Mutating a minibinder against a bacterial cupin

The target is a bacterial cupin.

Target sequence: MSVDQHTHDQHTDGQNTDGQHQRTEQKSFSAPDETRSFERGVAEILTVGGTPIGRLTLQPGWRWSEHVKAIAGTELCEAPHFQYHVSGELGILMADGTELVARPGDVTSLPEGHDAWVIGDEPVVVVDWWGASNYAKP

Starting binder sequence: RIRFSAEVSNVRRDDDGDIVANVYPRNEDTNTTYAMAATFRRDPDEPGAYRASKRVPEWPEGLTYWFVEDGDRLFFELREDGEVVFRGEVDQ

Modelled complex:
Amino acid sequence: MSVDQHTHDQHTDGQNTDGQHQRTEQKSFSAPDETRSFERGVAEILTVGGTPIGRLTLQPGWRWSEHVKAIAGTELCEAPHFQYHVSGELGILMADGTELVARPGDVTSLPEGHDAWVIGDEPVVVVDWWGASNYAKP
Amino acid sequence: RIRFSAEVSNVRRDDDGDIVANVYPRNEDTNTTYAMAATFRRDPDEPGAYRASKRVPEWPEGLTYWFVEDGDRLFFELREDGEVVFRGEVDQ
């Protein structure tokens, strides 16, 4: 009976399962590992330190329920977000009725179940540690 | 030459018999994917073929998006200026 316990045959190291980083990394959103675009929006994705991070740029007139819902196939965005808001103003409506306006300098932690939209004529830019990698995902 | 590929998901028929799907064309040279939901209507000049009316902004105007039936099998195609540049079978 051959087994692969100590024989390392799957991979497992793709997740940094020992909880420690093995090397110094530096990347820039000017050269993303992946770019995902959708109507009035783009997500630039990096993987750094074993973790995806994204920069979303959302144009005026963007609303998740208008421009992303058909792709996602859900009534509301179900990706949790942990975001730093870089520029623009983002309206947010949570499923429980909580409303927020996120502005530059704000940090938001959003559970699943929300709609969002760009307020005004300035694009919204956010950096998102949890949810950006789920945008425009097949 | 730009290399294109695509994935599709949630492929279904609407009440008119048109194909509706999520389509994720990718520019392989830049690793950029565009995501869209689109309706593919029967092409009057090519039996068994369905074409999306949507375009991806900033991508080549000659790039078009198709489903093509071949017997019981269904294929997704990207065509550039009418030539098939990507073809993949759709699991049903």

All structures and binding changes described here come from computational prediction, and none is measured.

1. Binding after Y24F+T32I+T33A+A37V is predicted to fall steeply. In the starting design, binder Y24 rests against target I71 and A136 to P138. Along the binder's fourth strand, T32 touches target T35, T33 pairs through backbone hydrogen bonds with target T35 and S37, and A37 meets target A70. The variant cannot be placed reliably, so the responsible mutation is unknown. The starting design is kept.

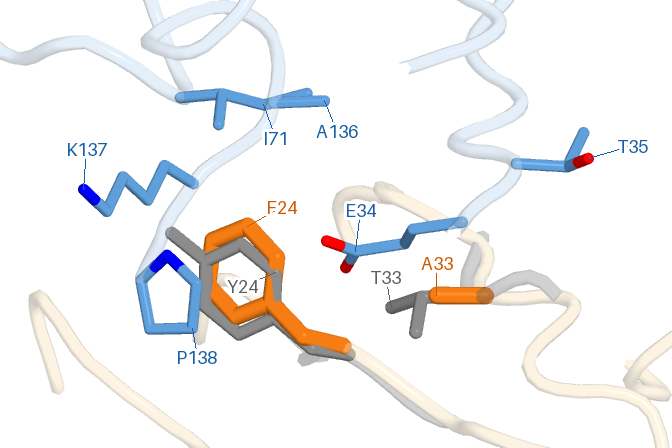
Y24F and T33A near target T35, I71 and A136 to P138, with old side chains gray, new ones orange and target residues blue. Only one of the repeated predictions is pictured each time, with dashes for its possible hydrogen bonds; only those that persist from model to model count as bonds in the text.

2. Per the model, T32E+T33S+M36A+G62D probably impairs recognition of the target. Binder S33 keeps the strand pairing, A36 grazes target I71 as the methionine did, and loop position 62 stays clear of the target. Binder E32 only brushes target T35, a loss that may outweigh a new salt bridge from binder R26 to target E34.

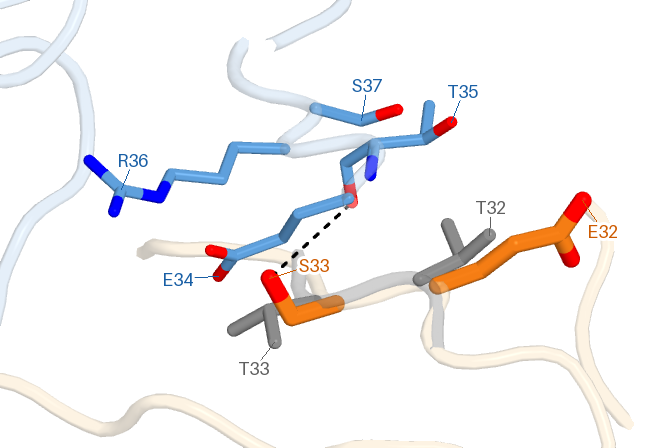
T33S and T32E beside target E34 to S37.

3. The modeled complex suggests that S9Q+T33S+R55K leaves binding about the same. Binder Q9, on the first strand, reaches target P138, while loop residue K55 makes no lasting contact. Binder S33 adds a hydrogen bond with target S37, and the bridge from binder R26 to target E34 reappears. These additions bring no clear benefit, and the starting design stays.

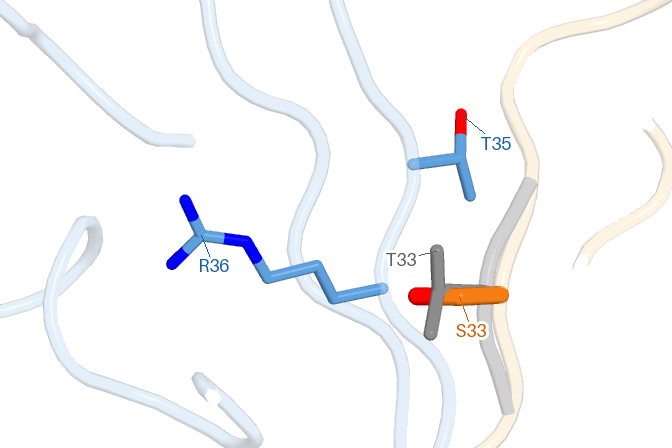
T33S beside target T35 and R36.

4. The affinity predicted for E7Q+N22H+A37L is far below that of the best design so far. Binder E7 had leaned on target P138, and N22, on the third strand, had hydrogen-bonded to the backbone of target I71. Histidine may not reproduce that bond, and leucine may fit poorly by target A70, but no dependable pose is available to check either idea.

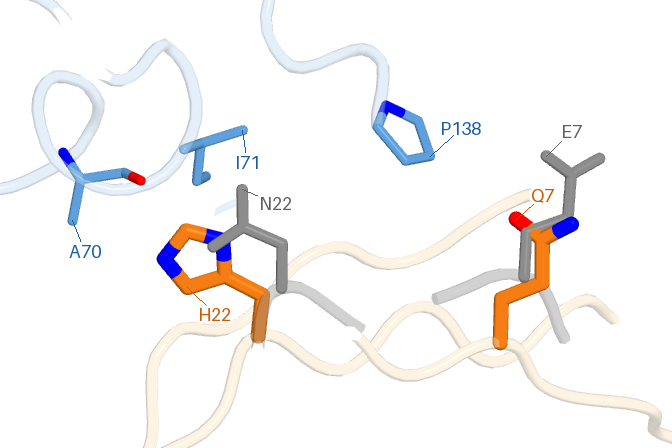
N22H and E7Q with target A70, I71 and P138.

5. The N22S+Y24R+Y34F+A35N variant is predicted to engage the target much more weakly, and its position is uncertain. Binder Y34 had lain against target S37 and F38, while A35 paired with the backbone of target S37 and touched I71 and A136. Putting polar groups at binder positions 24 and 35 plausibly disfavors the greasy contact with target I71.

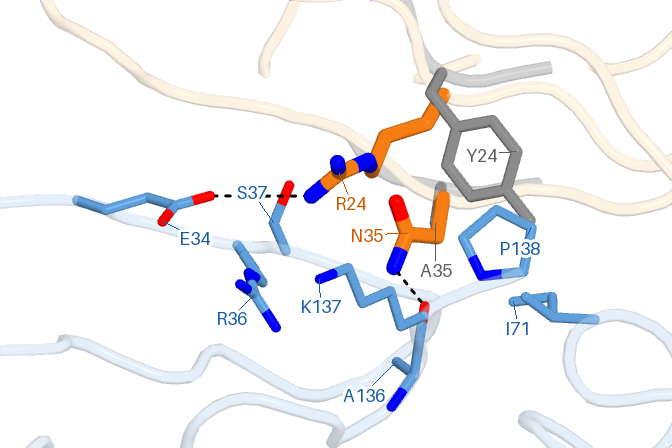
A35N and Y24R near target R36, S37, I71 and A136 to P138.

6. For N22I+Y24I+A35Y+A37F, the computed verdict is a weaker binder. Binder I22 touches target I71 but has no side-chain donor for the hydrogen bond. Binder Y35 meets target R36 and I71, and F37 still meets A70. However, binder I24 loses the tyrosine's contacts and E7 leaves target P138, so the larger rings do not appear to compensate.

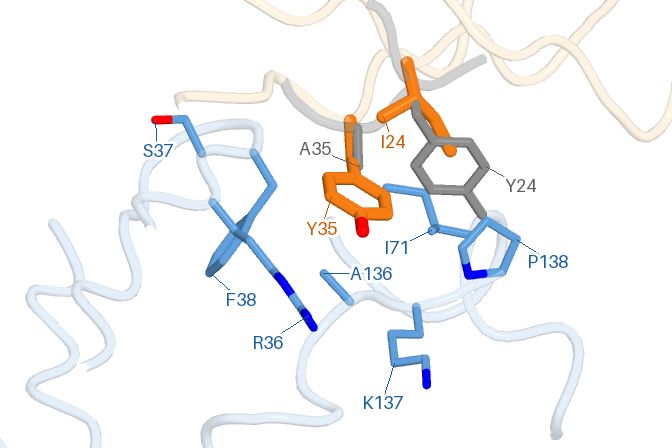
A35Y and Y24I near target R36 to F38, I71 and A136 to P138.

7. Binding after N31Q+Y34H+A35D is predicted to drop sharply. Binder H34 hydrogen-bonds to target S37, and D35 forms a salt bridge with target R36. Yet binder Q31 loses the asparagine's hydrogen bonds to the backbone of target D33 and T35, and binder Y24 leaves target I71 and A136. The new polar contacts seem a poor exchange for that anchoring.

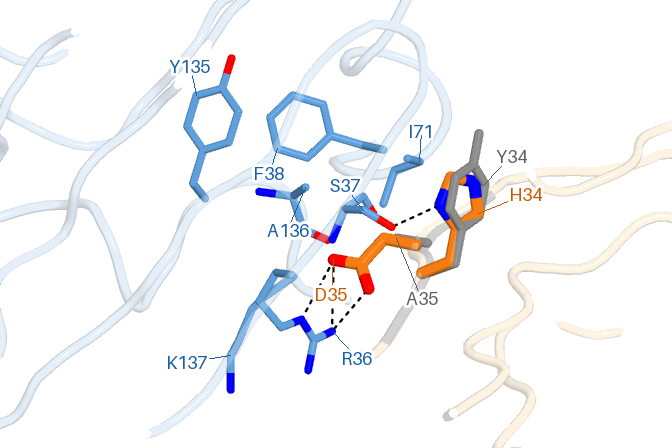
A35D and Y34H near target R36, S37, F38 and I71.

8. Per the model, N22E+N31R+A37M probably impairs recognition severely, and no credible complex emerges. Both replaced asparagines had hydrogen-bonded to target backbone, binder N22 at I71 and N31 at D33. Glutamate cannot donate such a bond, and arginine may be too long for it, even beside acidic target residues. Binder M37 also adds bulk where alanine met target A70.

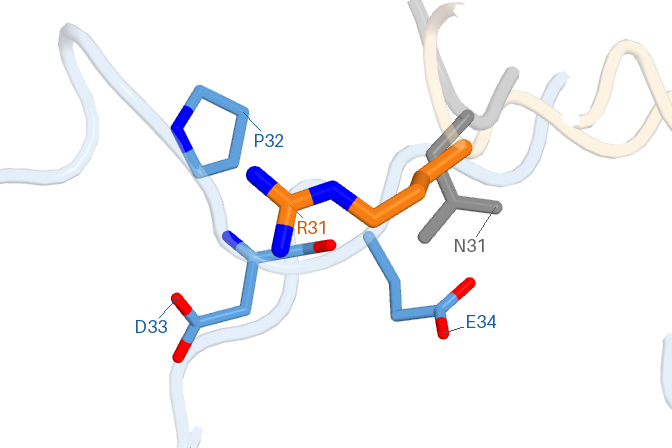
N31R beside target P32, D33 and E34.

9. The modeled complex suggests that F4W+Y24F+T33S+R55K tightens binding. Binder F24 keeps target I71, K137 and P138, S33 keeps the strand pairing, and neither W4 nor K55 contacts the target steadily. Salt bridges form from binder R26 to target E34 and from binder K54 to target E39. Binder N22 shifts its hydrogen bond to the backbone of target A70, while Y34 loses target F38. Since T33S and R55K accompanied no gain in step 3, F4W or Y24F may matter more, though neither is isolated. All four mutations are carried forward in the new best design so far.

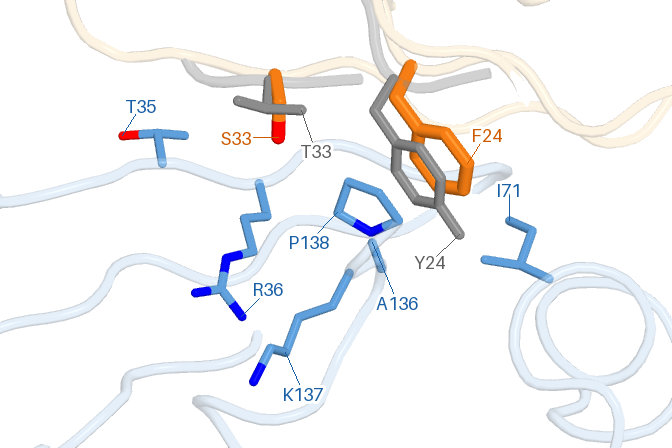
Y24F and T33S near target T35, R36, I71 and A136 to P138.

10. The affinity predicted for R26K+A35K+K54F+E58A declines steeply from the best design so far, with no trustworthy pose. Binder F54 cannot keep the salt bridge to target E39, and K26 has less reach toward target E34. Binder K35 puts a long, charged chain by target I71, while A58 replaces a residue that merely grazed target R40. Several of these changes could contribute.

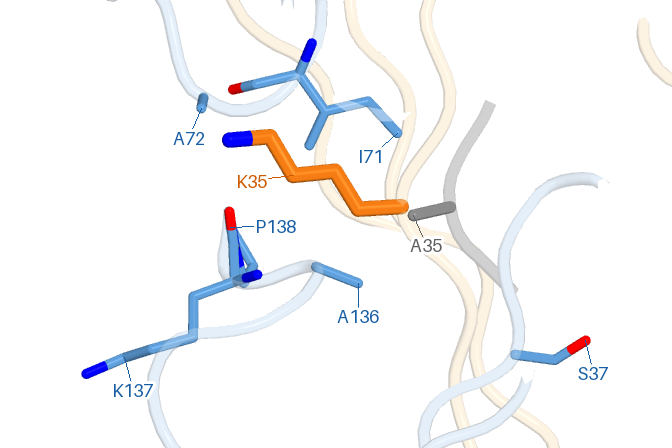
A35K, laid onto the earlier design's pose, near target S37, I71 and A136 to P138.

11. The S9Q+W66Y+V68R variant is predicted to engage the target about as strongly as the best design so far. Binder positions 66 and 68, on the sixth strand, lie outside the interface before and after. Binder Q9 again reaches target P138 without evident benefit, suggesting that this contact is peripheral. These mutations are not kept.

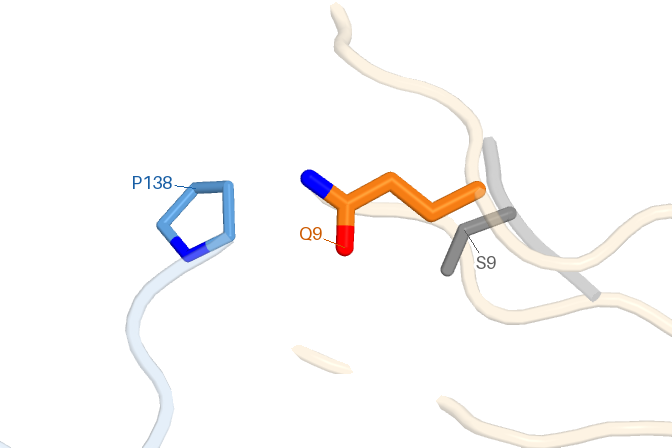
S9Q beside target P138.

12. For I2V+P44A+T64S, the computed verdict is a roughly equivalent binder. Binder loop positions 2 and 44 and strand position 64 have no stable target contact with either side chain, which probably explains the tolerance. The step 9 design stays.

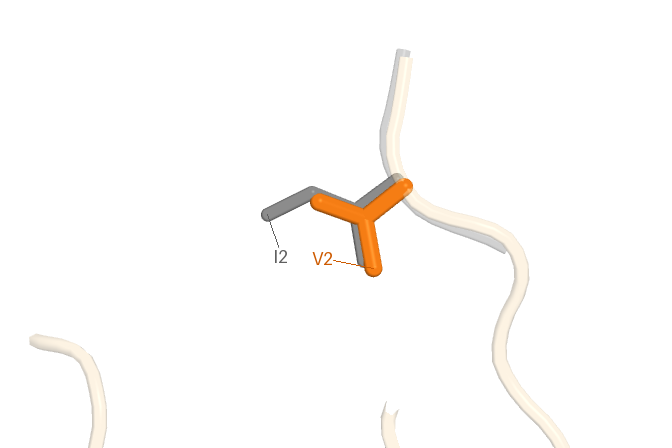
I2V, with no target residue close enough to be drawn.

13. Binding after F24M+T32D+S33A is predicted to be greatly reduced. Binder D32 hydrogen-bonds to target T35 and A33 retains the backbone pairing, but M24 gives up target I71 and K137 and meets R36. Binder R26 now lies near the like charge of target R36, and binder W59 loses contacts with target S37 and F38. Strand pairing alone is apparently insufficient.

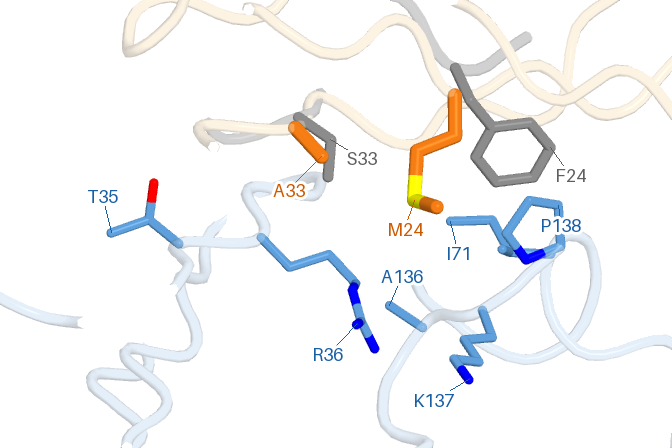
F24M and S33A near target T35, R36, I71 and A136 to P138.

14. Per the model, F24Y+N31G+A35Y probably impairs recognition. Binder G31 loses its bonds to target D33 and T35, and binder N22 and R26 lose theirs to target A70 and E34. Binder Y35 hydrogen-bonds to target R36 and touches I71, but Y24 loses its hold on the target. As step 6 shows the same disengagement, a ring at position 35 may displace residue 24.

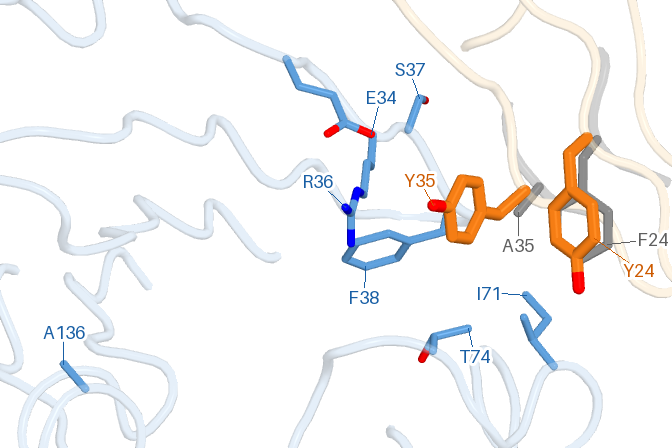
A35Y and F24Y near target R36, S37, I71 and A136.

15. The modeled complex suggests that N31D+Y34F+K54R+E58Q loosens binding greatly, although the pose itself is unreliable. The mutations look conservative, but binder D31 loses the amide donor and brings negative charge beside target D33 and E34. Binder F34 lacks the hydroxyl of the tyrosine that met target S37, R54 keeps a positive charge for target E39, and Q58 replaces a marginal contact. N31D is a plausible but unproven cause.

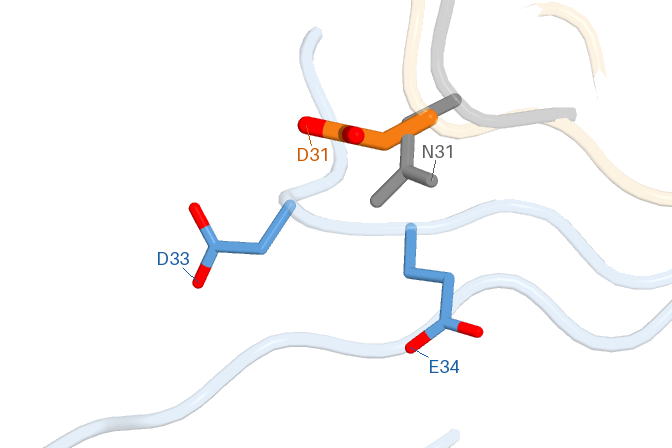
N31D beside target D33 and E34.

16. The affinity predicted for S9Q+E58L+Y65P improves on the best design so far. Binder E58 had only skimmed target R40, whereas L58 settles against target V42, a natural nonpolar partner. In the same loop, binder V56 gains target F38, and P57 gains a backbone hydrogen bond with target S37 and contact with R40. Binder A37 largely leaves target A70, and W59 leaves S37. Binder Q9 and P65 make no steady contact, so leucine is the simplest explanation, though proline could act indirectly. All three mutations are carried forward.

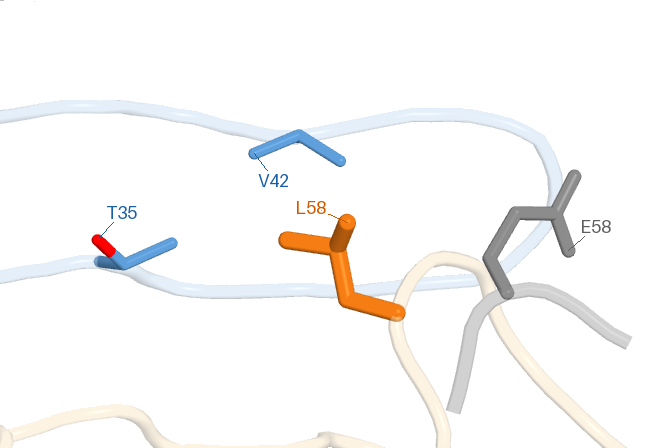
E58L near target T35 and V42, with the old binder laid onto the new pose.

17. The N22M+S33A+A35S variant is predicted to engage the target far less strongly, with no well-defined placement. Binder M22 cannot make the side-chain hydrogen bond to target A70, A33 removes a hydroxyl from the paired strand, and S35 adds one beside nonpolar target I71. Their separate effects cannot be resolved.

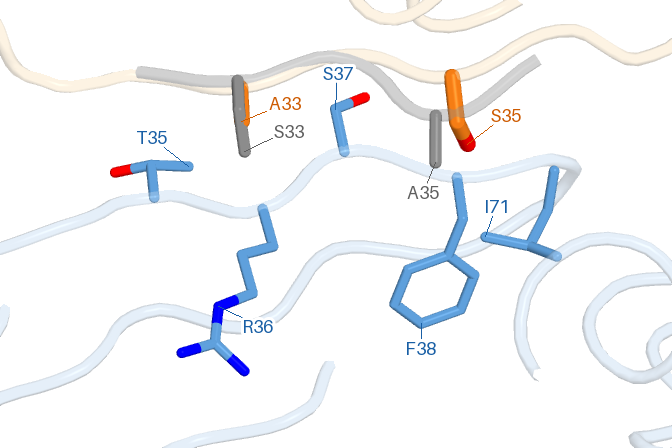
A35S and S33A near target T35 to F38 and I71.

18. For N22S+R26M+Y34N, the computed verdict is a much weaker binder that cannot be docked with confidence. Binder S22 may be too short to reach the backbone of target A70, M26 has no charge for target E34, and N34 removes the ring that covered target S37.

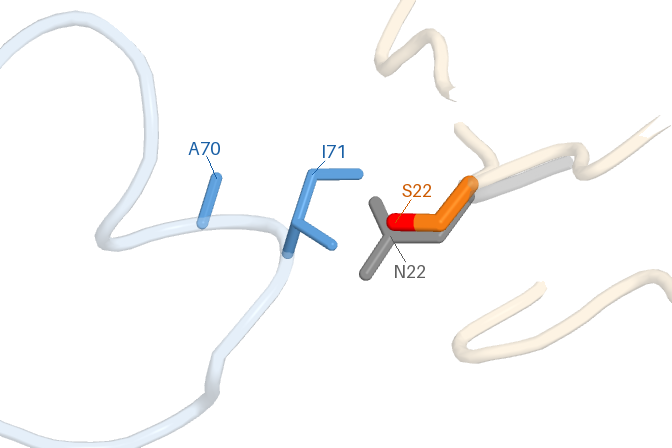
N22S, laid onto the earlier design's pose, beside target A70 and I71.

19. Binding after N31H+T32H+A37W is predicted to fall substantially. Binder H32 gains a hydrogen bond to target S37, and W37 rests on target A70. Binder H31 keeps its backbone pairing with target T35 but loses D33 and E34, which again suggests that this site prefers asparagine. The mutations are discarded.

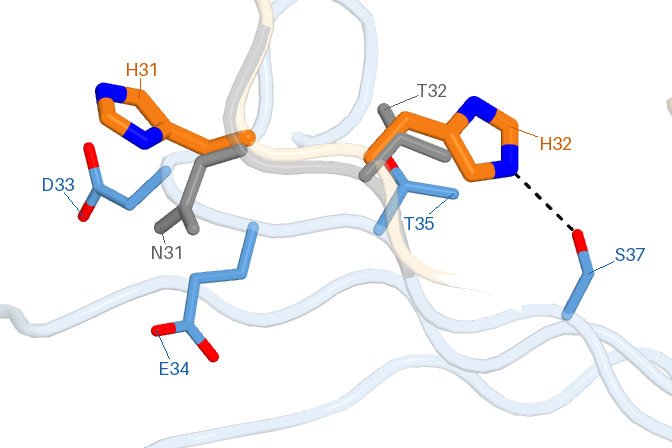
N31H and T32H beside target D33, E34, T35 and S37.

The best design overall is that of step 16, which carries F4W+S9Q+Y24F+T33S+R55K+E58L+Y65P. It has a confidently modeled interface and is predicted to bind far better than the starting design.

Final binder sequence: RIRWSAEVQNVRRDDDGDIVANVFPRNEDTNTSYAMAATFRRDPDEPGAYRASKKVPLWPEGLTPWFVEDGDRLFFELREDGEVVFRGEVDQ

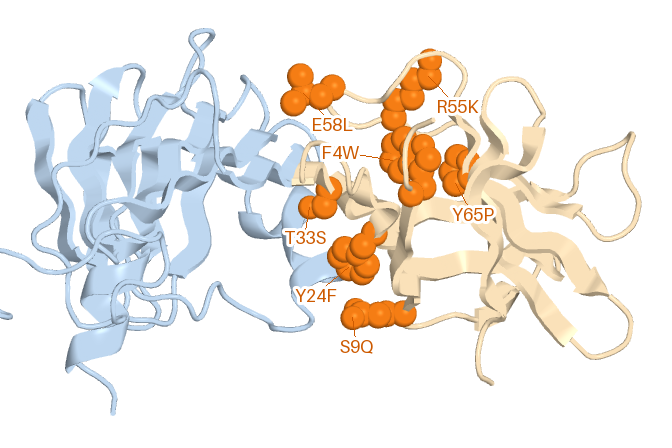
The whole final complex, with the target pale blue, the binder pale orange and side chains that differ from the start as orange spheres.

The predictions favor a binder whose residues 31 to 35 pair with the target strand at T35 and S37, although the side-chain preferences are inferred from grouped mutations. That binder strand does best with asparagine at 31 for the backbone of target D33, threonine at 32, serine or threonine at 33, tyrosine at 34 and alanine at 35. Around target A70 and I71, the predictions favor binder N22 as a hydrogen-bond donor and an aromatic ring at 24, phenylalanine in the best design. Positive charges at binder 26 and 54 complement target E34 and E39, and the nonpolar binder loop of V56, P57 and L58 covers target F38 to V42.

The changes to avoid are those seen only in variants predicted to bind worse: replacing binder N22 or N31, enlarging A35 or A37, putting alanine at 33, changing T32 or Y34, or removing the ring at 24. Extra hydrogen bonds or salt bridges do not appear to repay the loss of these contacts.